Scientist: Which surface does this nanobody cover on its target, a BlaI/MecI/CopY family transcriptional regulator?

The target sequence is: MLNQLERKILKIVADSQLLTKPELVKMLNGSAGGSTSTVESAARNLVNKKLLTSISPIGSTCYVITQKGIRLLQDDL

The starting binder is: EVQLVESGGRLVRTGGSLRLSCAASGSISSIHIMGWFRQAPGKEREVVALIEPASGGTWHADFVKGRFTISRDNAKNTVYLQMNSLKPEDTAVYYCAALLRGKYRAYWGQGTQVTVSS

Colleague: It covers the target's Q17 to T20 loop, the adjoining helix bearing E23 and M27, and a strand and loop around I55 and P57. Numbering is sequential along each chain, with no antibody scheme. All structures and outcomes here are computed, and no binding is measured.

Scientist: Is the binder edit H32Y bad news for binding?

Colleague: No, the predicted news is neutral. In CDR1, either ring rests on target T20, and an added contact between binder Y104 and target S16 brings no clear benefit. The starting binder remains the template, the best design so far.

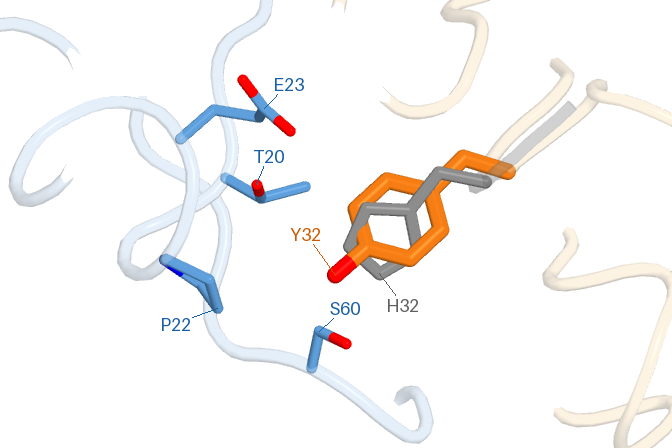
H32Y near target T20, E23 and S60, with the old side chain gray, the new one orange and target residues blue. The close-ups each come from a single predicted structure, whose polar contacts are dashed; the discussion ignores those that don't recur across predictions.

Scientist: What's the binding verdict on W59Y?

Colleague: Indifferent: no real change is predicted. This CDR2 tryptophan lies against target I55 and P57, while tyrosine meets target I55 and T53. Binder E52 gains target I58 as binder F37 loses target L18, apparently an even trade. The template stays.

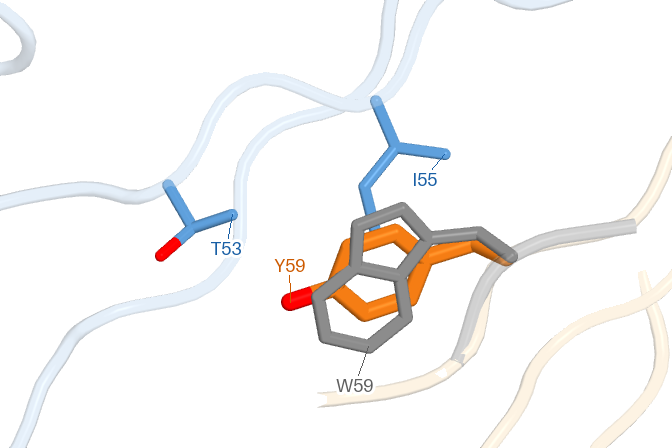
W59Y beside target T53 and I55, with the old binder overlaid on the new pose.

Scientist: Would the L99K+Y104V+A106L candidate be preferred over the template?

Colleague: Yes, it is predicted to bind better and becomes the template. In CDR3, L99 leans on target L19, whereas K99 forms a salt bridge with target E23 and a hydrogen bond to the target's L18 backbone. V104 keeps tyrosine's contact with target M27. A106 only grazes target S16, while the larger L106 reaches target Q17 and L18. Some contacts go, including binder R105's salt bridge with target D15. The edits arrive together, so none takes sole credit.

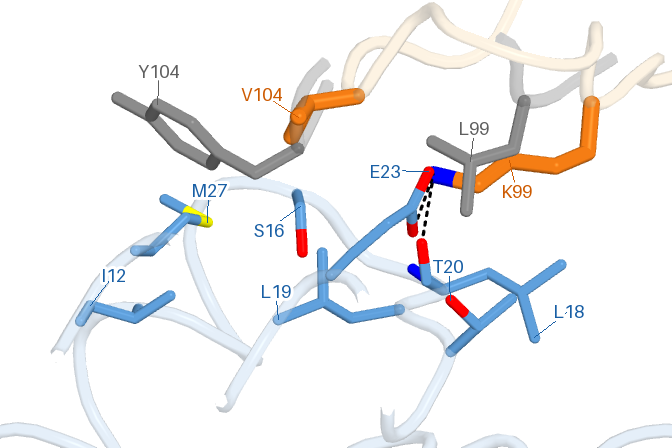
Y104V and L99K among target L18, L19, E23 and M27.

Scientist: What's the verdict on P53V+K99L+V104Y?

Colleague: Unfavorable, with weaker predicted binding. Binder position 53 makes no lasting contact either way, and 104 still meets target M27. L99 touches target L18 but loses lysine's salt bridge and hydrogen bond, a plausible cause that this combination cannot isolate.

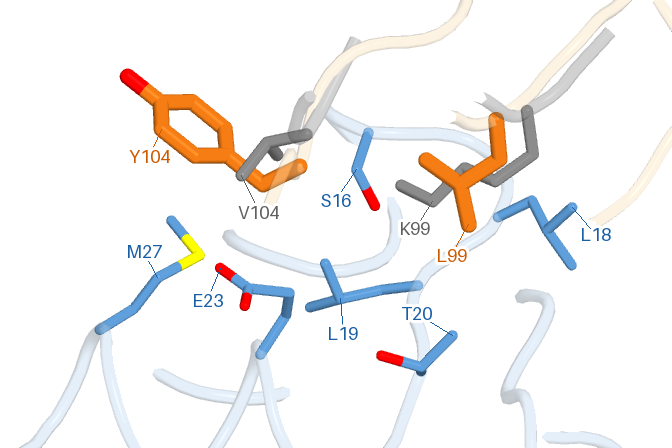
V104Y and K99L near target L18, E23 and M27.

Scientist: Tell me if G57Y compromises binding.

Colleague: No, modelled binding is about the same, so the template stands. In CDR2, glycine skims target I58, while tyrosine lies on target P57. Binder E46 and E52 gain hydrogen bonds, but binder V104 loses target M27 and binder L106 loses target Q17, which may cancel the benefit.

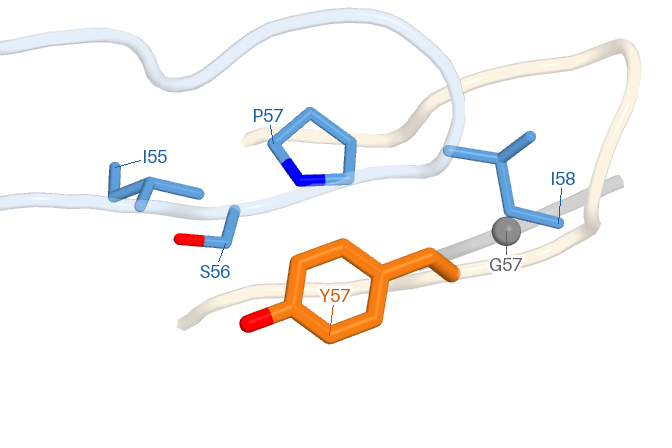
G57Y beside target I55, P57 and I58.

Scientist: Does L50F+G57V+W59V push affinity up or down?

Colleague: Down, by prediction. Binder L50 spans target L18, I55 and I58, whereas F50 keeps only L18. V57 loses glycine's faint touch on target I58 and finds no stable partner, and position 59 trades target I55 for P57. Uncovering target I55 may be the cost, though no single edit can be blamed.

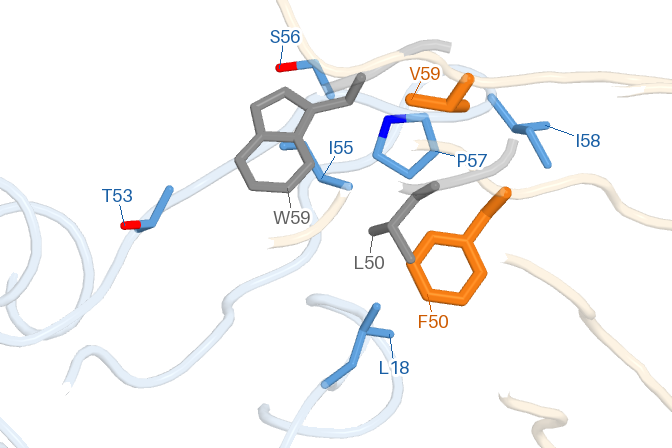
L50F and W59V near target L18, I55, P57 and I58.

Scientist: Is I33V+L50R+T58Q bad news for binding?

Colleague: Yes, predicted binding suffers greatly. In the template, binder I33 and L50 both touch target L18, and binder T58 brushes target I58. The candidate cannot be placed reliably, so its contacts are unknown. Putting a charged arginine against target L18, I55 and I58 is one suspect, since burying an unpaired charge is costly.

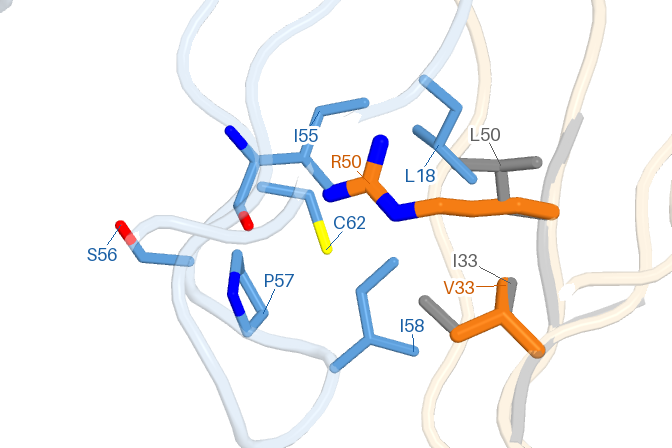
L50R and I33V near target L18, I55 and I58, with the candidate overlaid on the earlier design's pose.

Scientist: What's the binding verdict on K99M?

Colleague: Unfavorable: weaker binding is predicted, with no trustworthy pose to inspect. Methionine has roughly lysine's reach but lacks the charged amino group that bonds to target E23 and the L18 backbone. As a lone edit, it suggests that this group matters.

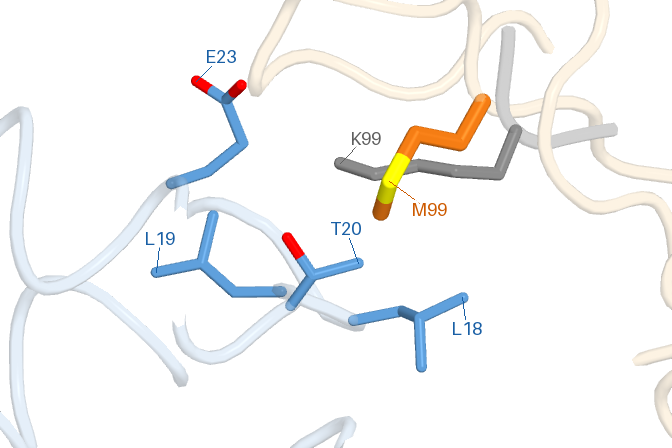
K99M beside target L18, T20 and E23.

Scientist: Would H32T be preferred over the template?

Colleague: Yes, it is expected to bind better and is carried forward. Histidine by now only grazes target T20 and S60, and threonine holds no consistent contact. Elsewhere, binder F37 takes over from binder I33 on target L18, and binder K99 settles against target E23. The benefit may be indirect, since threonine's own contacts don't explain it.

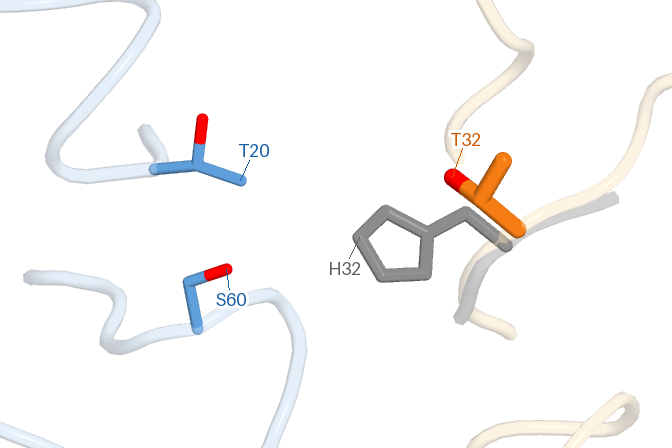
H32T near target T20 and S60.

Scientist: What's the verdict on W59I?

Colleague: Unfavorable, with weaker modelled binding. Isoleucine still meets target I55, but the binder shifts. Despite some new contacts, binder F37 leaves target L18, and binder E52 loses its hydrogen bond to the target's G59 backbone. A broad ring may help seat the binder.

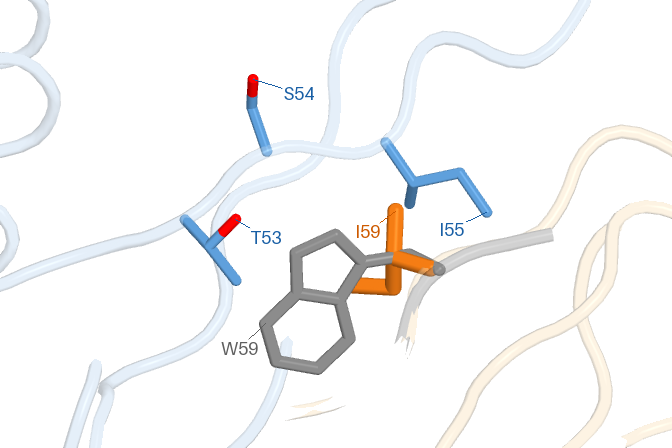
W59I beside target T53, S54 and I55, with the old binder overlaid on the new pose.

Scientist: Tell me if E52N+K99M+R105Y compromises binding.

Colleague: Yes, predicted binding is compromised. N52 stays against target I58 but drops the hydrogen bond to target G59. M99 touches target L18 and T20 without lysine's polar bonds, and neither residue at binder 105 engages the target steadily. The result agrees with K99M alone, though the other edits may contribute.

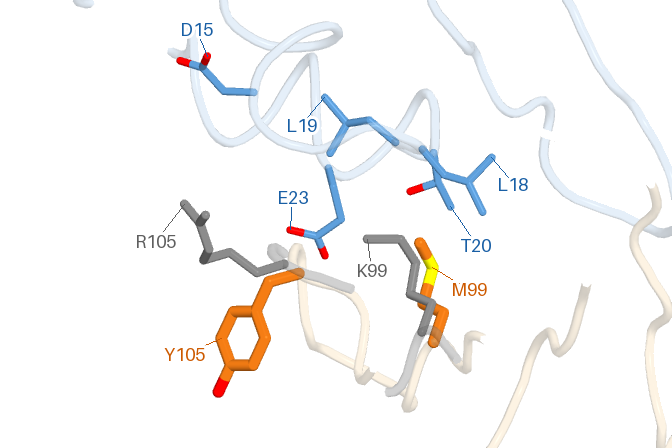
K99M and R105Y with target D15, L18, T20 and E23.

Scientist: In your opinion, does L106I move affinity up or down?

Colleague: Far down, in the prediction. Both isomers contact target Q17 and L18, but binder K99 loses its hydrogen bond to the target's L18 backbone and its close fit against target T20 and E23. Isoleucine branches nearer the backbone, which may disturb how CDR3 presents the lysine.

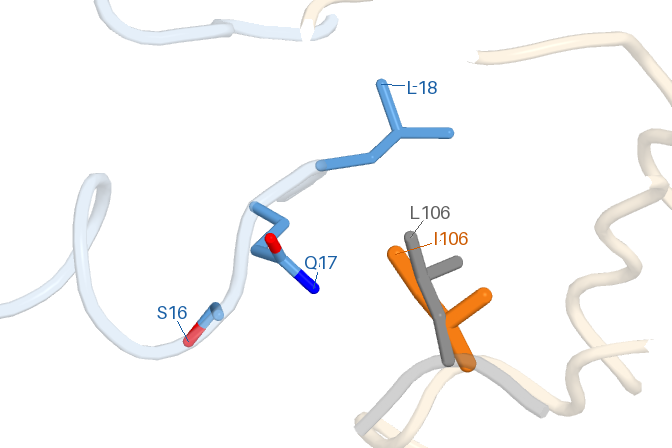
L106I beside target S16, Q17 and L18.

Scientist: Frankly, is K99F bad news for binding?

Colleague: Yes, computed binding falls sharply. Phenylalanine keeps contact with target L18 and T20, but can neither pair with target E23 nor donate lysine's hydrogen bond. Binder E52 also loses its bond to target G59. Hydrophobic bulk seems a poor substitute here.

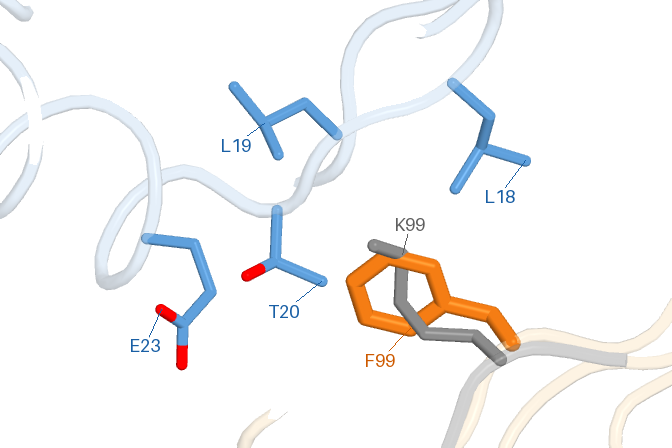
K99F near target L18, T20 and E23.

Scientist: What's the binding verdict on V104Y?

Colleague: Indifferent: no real change is expected, and valine stays. Valine touches target M27, and tyrosine adds target L19 and E23. Binder K99 meanwhile sits less closely against target T20 and E23, perhaps offsetting the extra coverage.

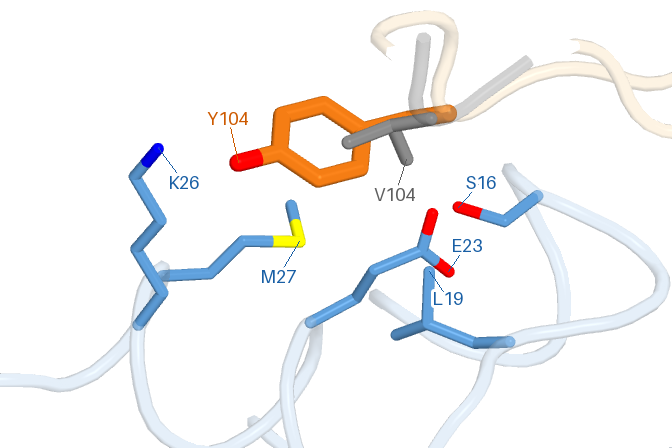
V104Y among target L19, E23 and M27.

Scientist: Would A54S+K99L+V104Y be preferred for engaging the target?

Colleague: No, the template is predicted to bind far better. Binder 54 has no steady partner either way, and Y104 adds target E23 to M27. L99 loses lysine's bonds and scarcely reaches target L18 and T20, while binder L106 loses target L18. Since V104Y alone is neutral, K99L is the likeliest cause.

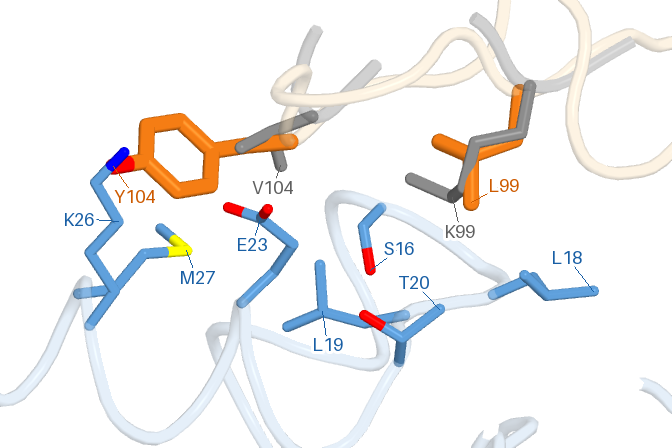
V104Y and K99L beside target L18, T20, E23 and M27.

Scientist: What's the verdict on W59V?

Colleague: Unfavorable, with much weaker predicted binding. Valine retains target I55, but binder I33 loses target I58, binder E52 its bond to target G59, and binder K99 its contact with target T20. As with isoleucine, removing the ring appears to unsettle other parts of the interface.

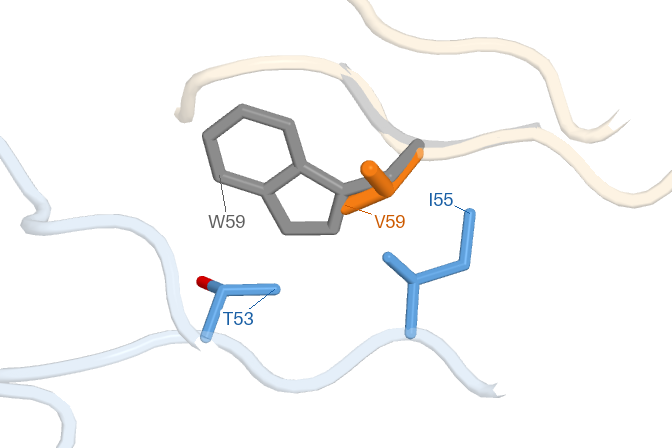
W59V beside target T53 and I55, with the old binder overlaid on the new pose.

Scientist: Tell me if G57F compromises binding.

Colleague: Yes, modelled binding weakens. Where glycine brushes target I58, phenylalanine covers target I55, S56 and P57. Other contacts appear too, but binder I33, F37 and L50 lose target I58, L18 and I55, respectively. Accommodating the ring may cost more than it adds.

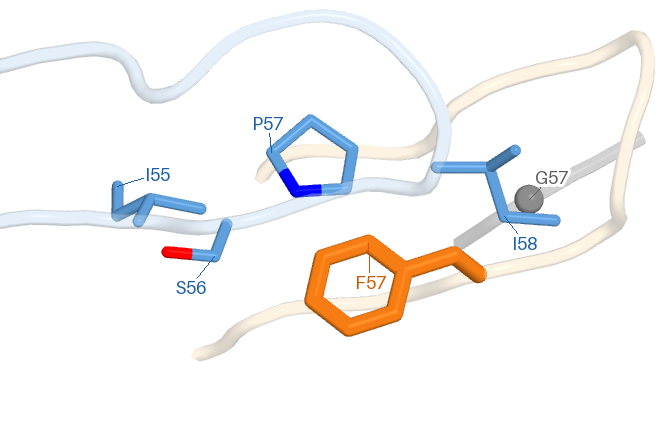
G57F near target I55, S56, P57 and I58.

Scientist: Which way does W59Y+K99R+V104D push affinity?

Colleague: Steeply down, by prediction. Y59 keeps target I55, and R99 keeps both the salt bridge to target E23 and the bond to the L18 backbone. D104 abandons target M27 and only skims target S16. Aspartate may be ill suited to a methionine surface near acidic target E23, but these edits aren't separated.

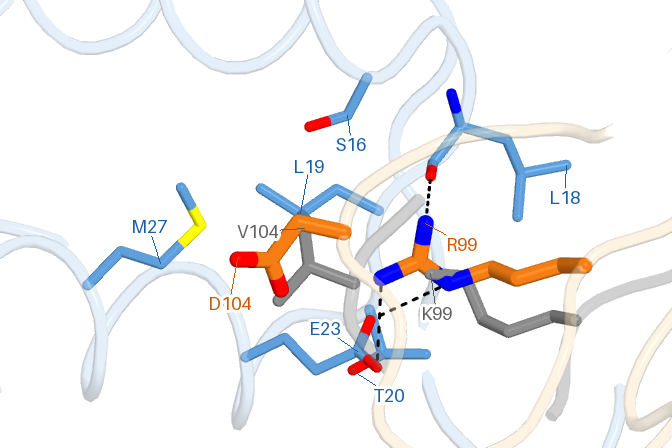
K99R and V104D among target S16, L18, E23 and M27.

Scientist: Is G57L bad news for binding?

Colleague: No, good news: predicted binding rises, and this candidate becomes the template. Leucine replaces glycine's faint touch on target I58 with a nonpolar contact on target P57. Unlike the aromatic residues tried here, it seems to fit without displacing other contacts.

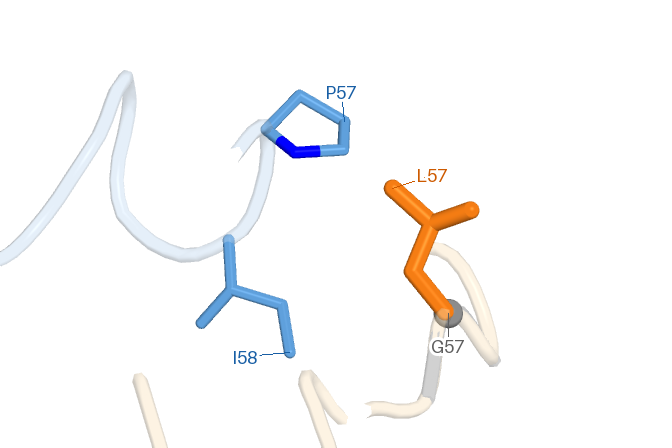
G57L beside target P57 and I58.

Scientist: Which design is best overall?

Colleague: The one carrying H32T+G57L+L99K+Y104V+A106L. It is predicted to bind far better than the start, with a confidently modelled interface.

Its sequence is: EVQLVESGGRLVRTGGSLRLSCAASGSISSITIMGWFRQAPGKEREVVALIEPASGLTWHADFVKGRFTISRDNAKNTVYLQMNSLKPEDTAVYYCAAKLRGKVRLYWGQGTQVTVSS

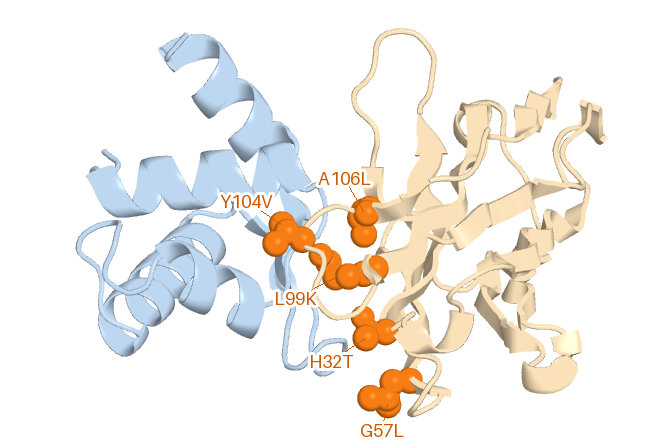
The whole final complex, with the target pale blue, the binder pale orange and side chains that differ from the start as orange spheres.

Scientist: So what does this target want from a binder?

Colleague: The predictions favor lysine at binder 99, pairing with target E23 and bonding to the L18 backbone. Around it they favor nonpolar contact: binder F37, L50 and L106 on target L18, and valine or tyrosine at 104 on target M27. In CDR2, they favor an aromatic ring at 59 on target I55 and leucine at 57 on target P57, with binder E52 bonding to the target's G59 backbone. At binder 32, threonine is preferred to histidine.

They argue against uncharged hydrophobic residues at binder 99, isoleucine at 106, valine or isoleucine at 59, and phenylalanine at 57. Arginine at 50 and aspartate at 104 are suspect too, though seen only in combinations. Added contact appears to help only when it costs the rest of the interface little.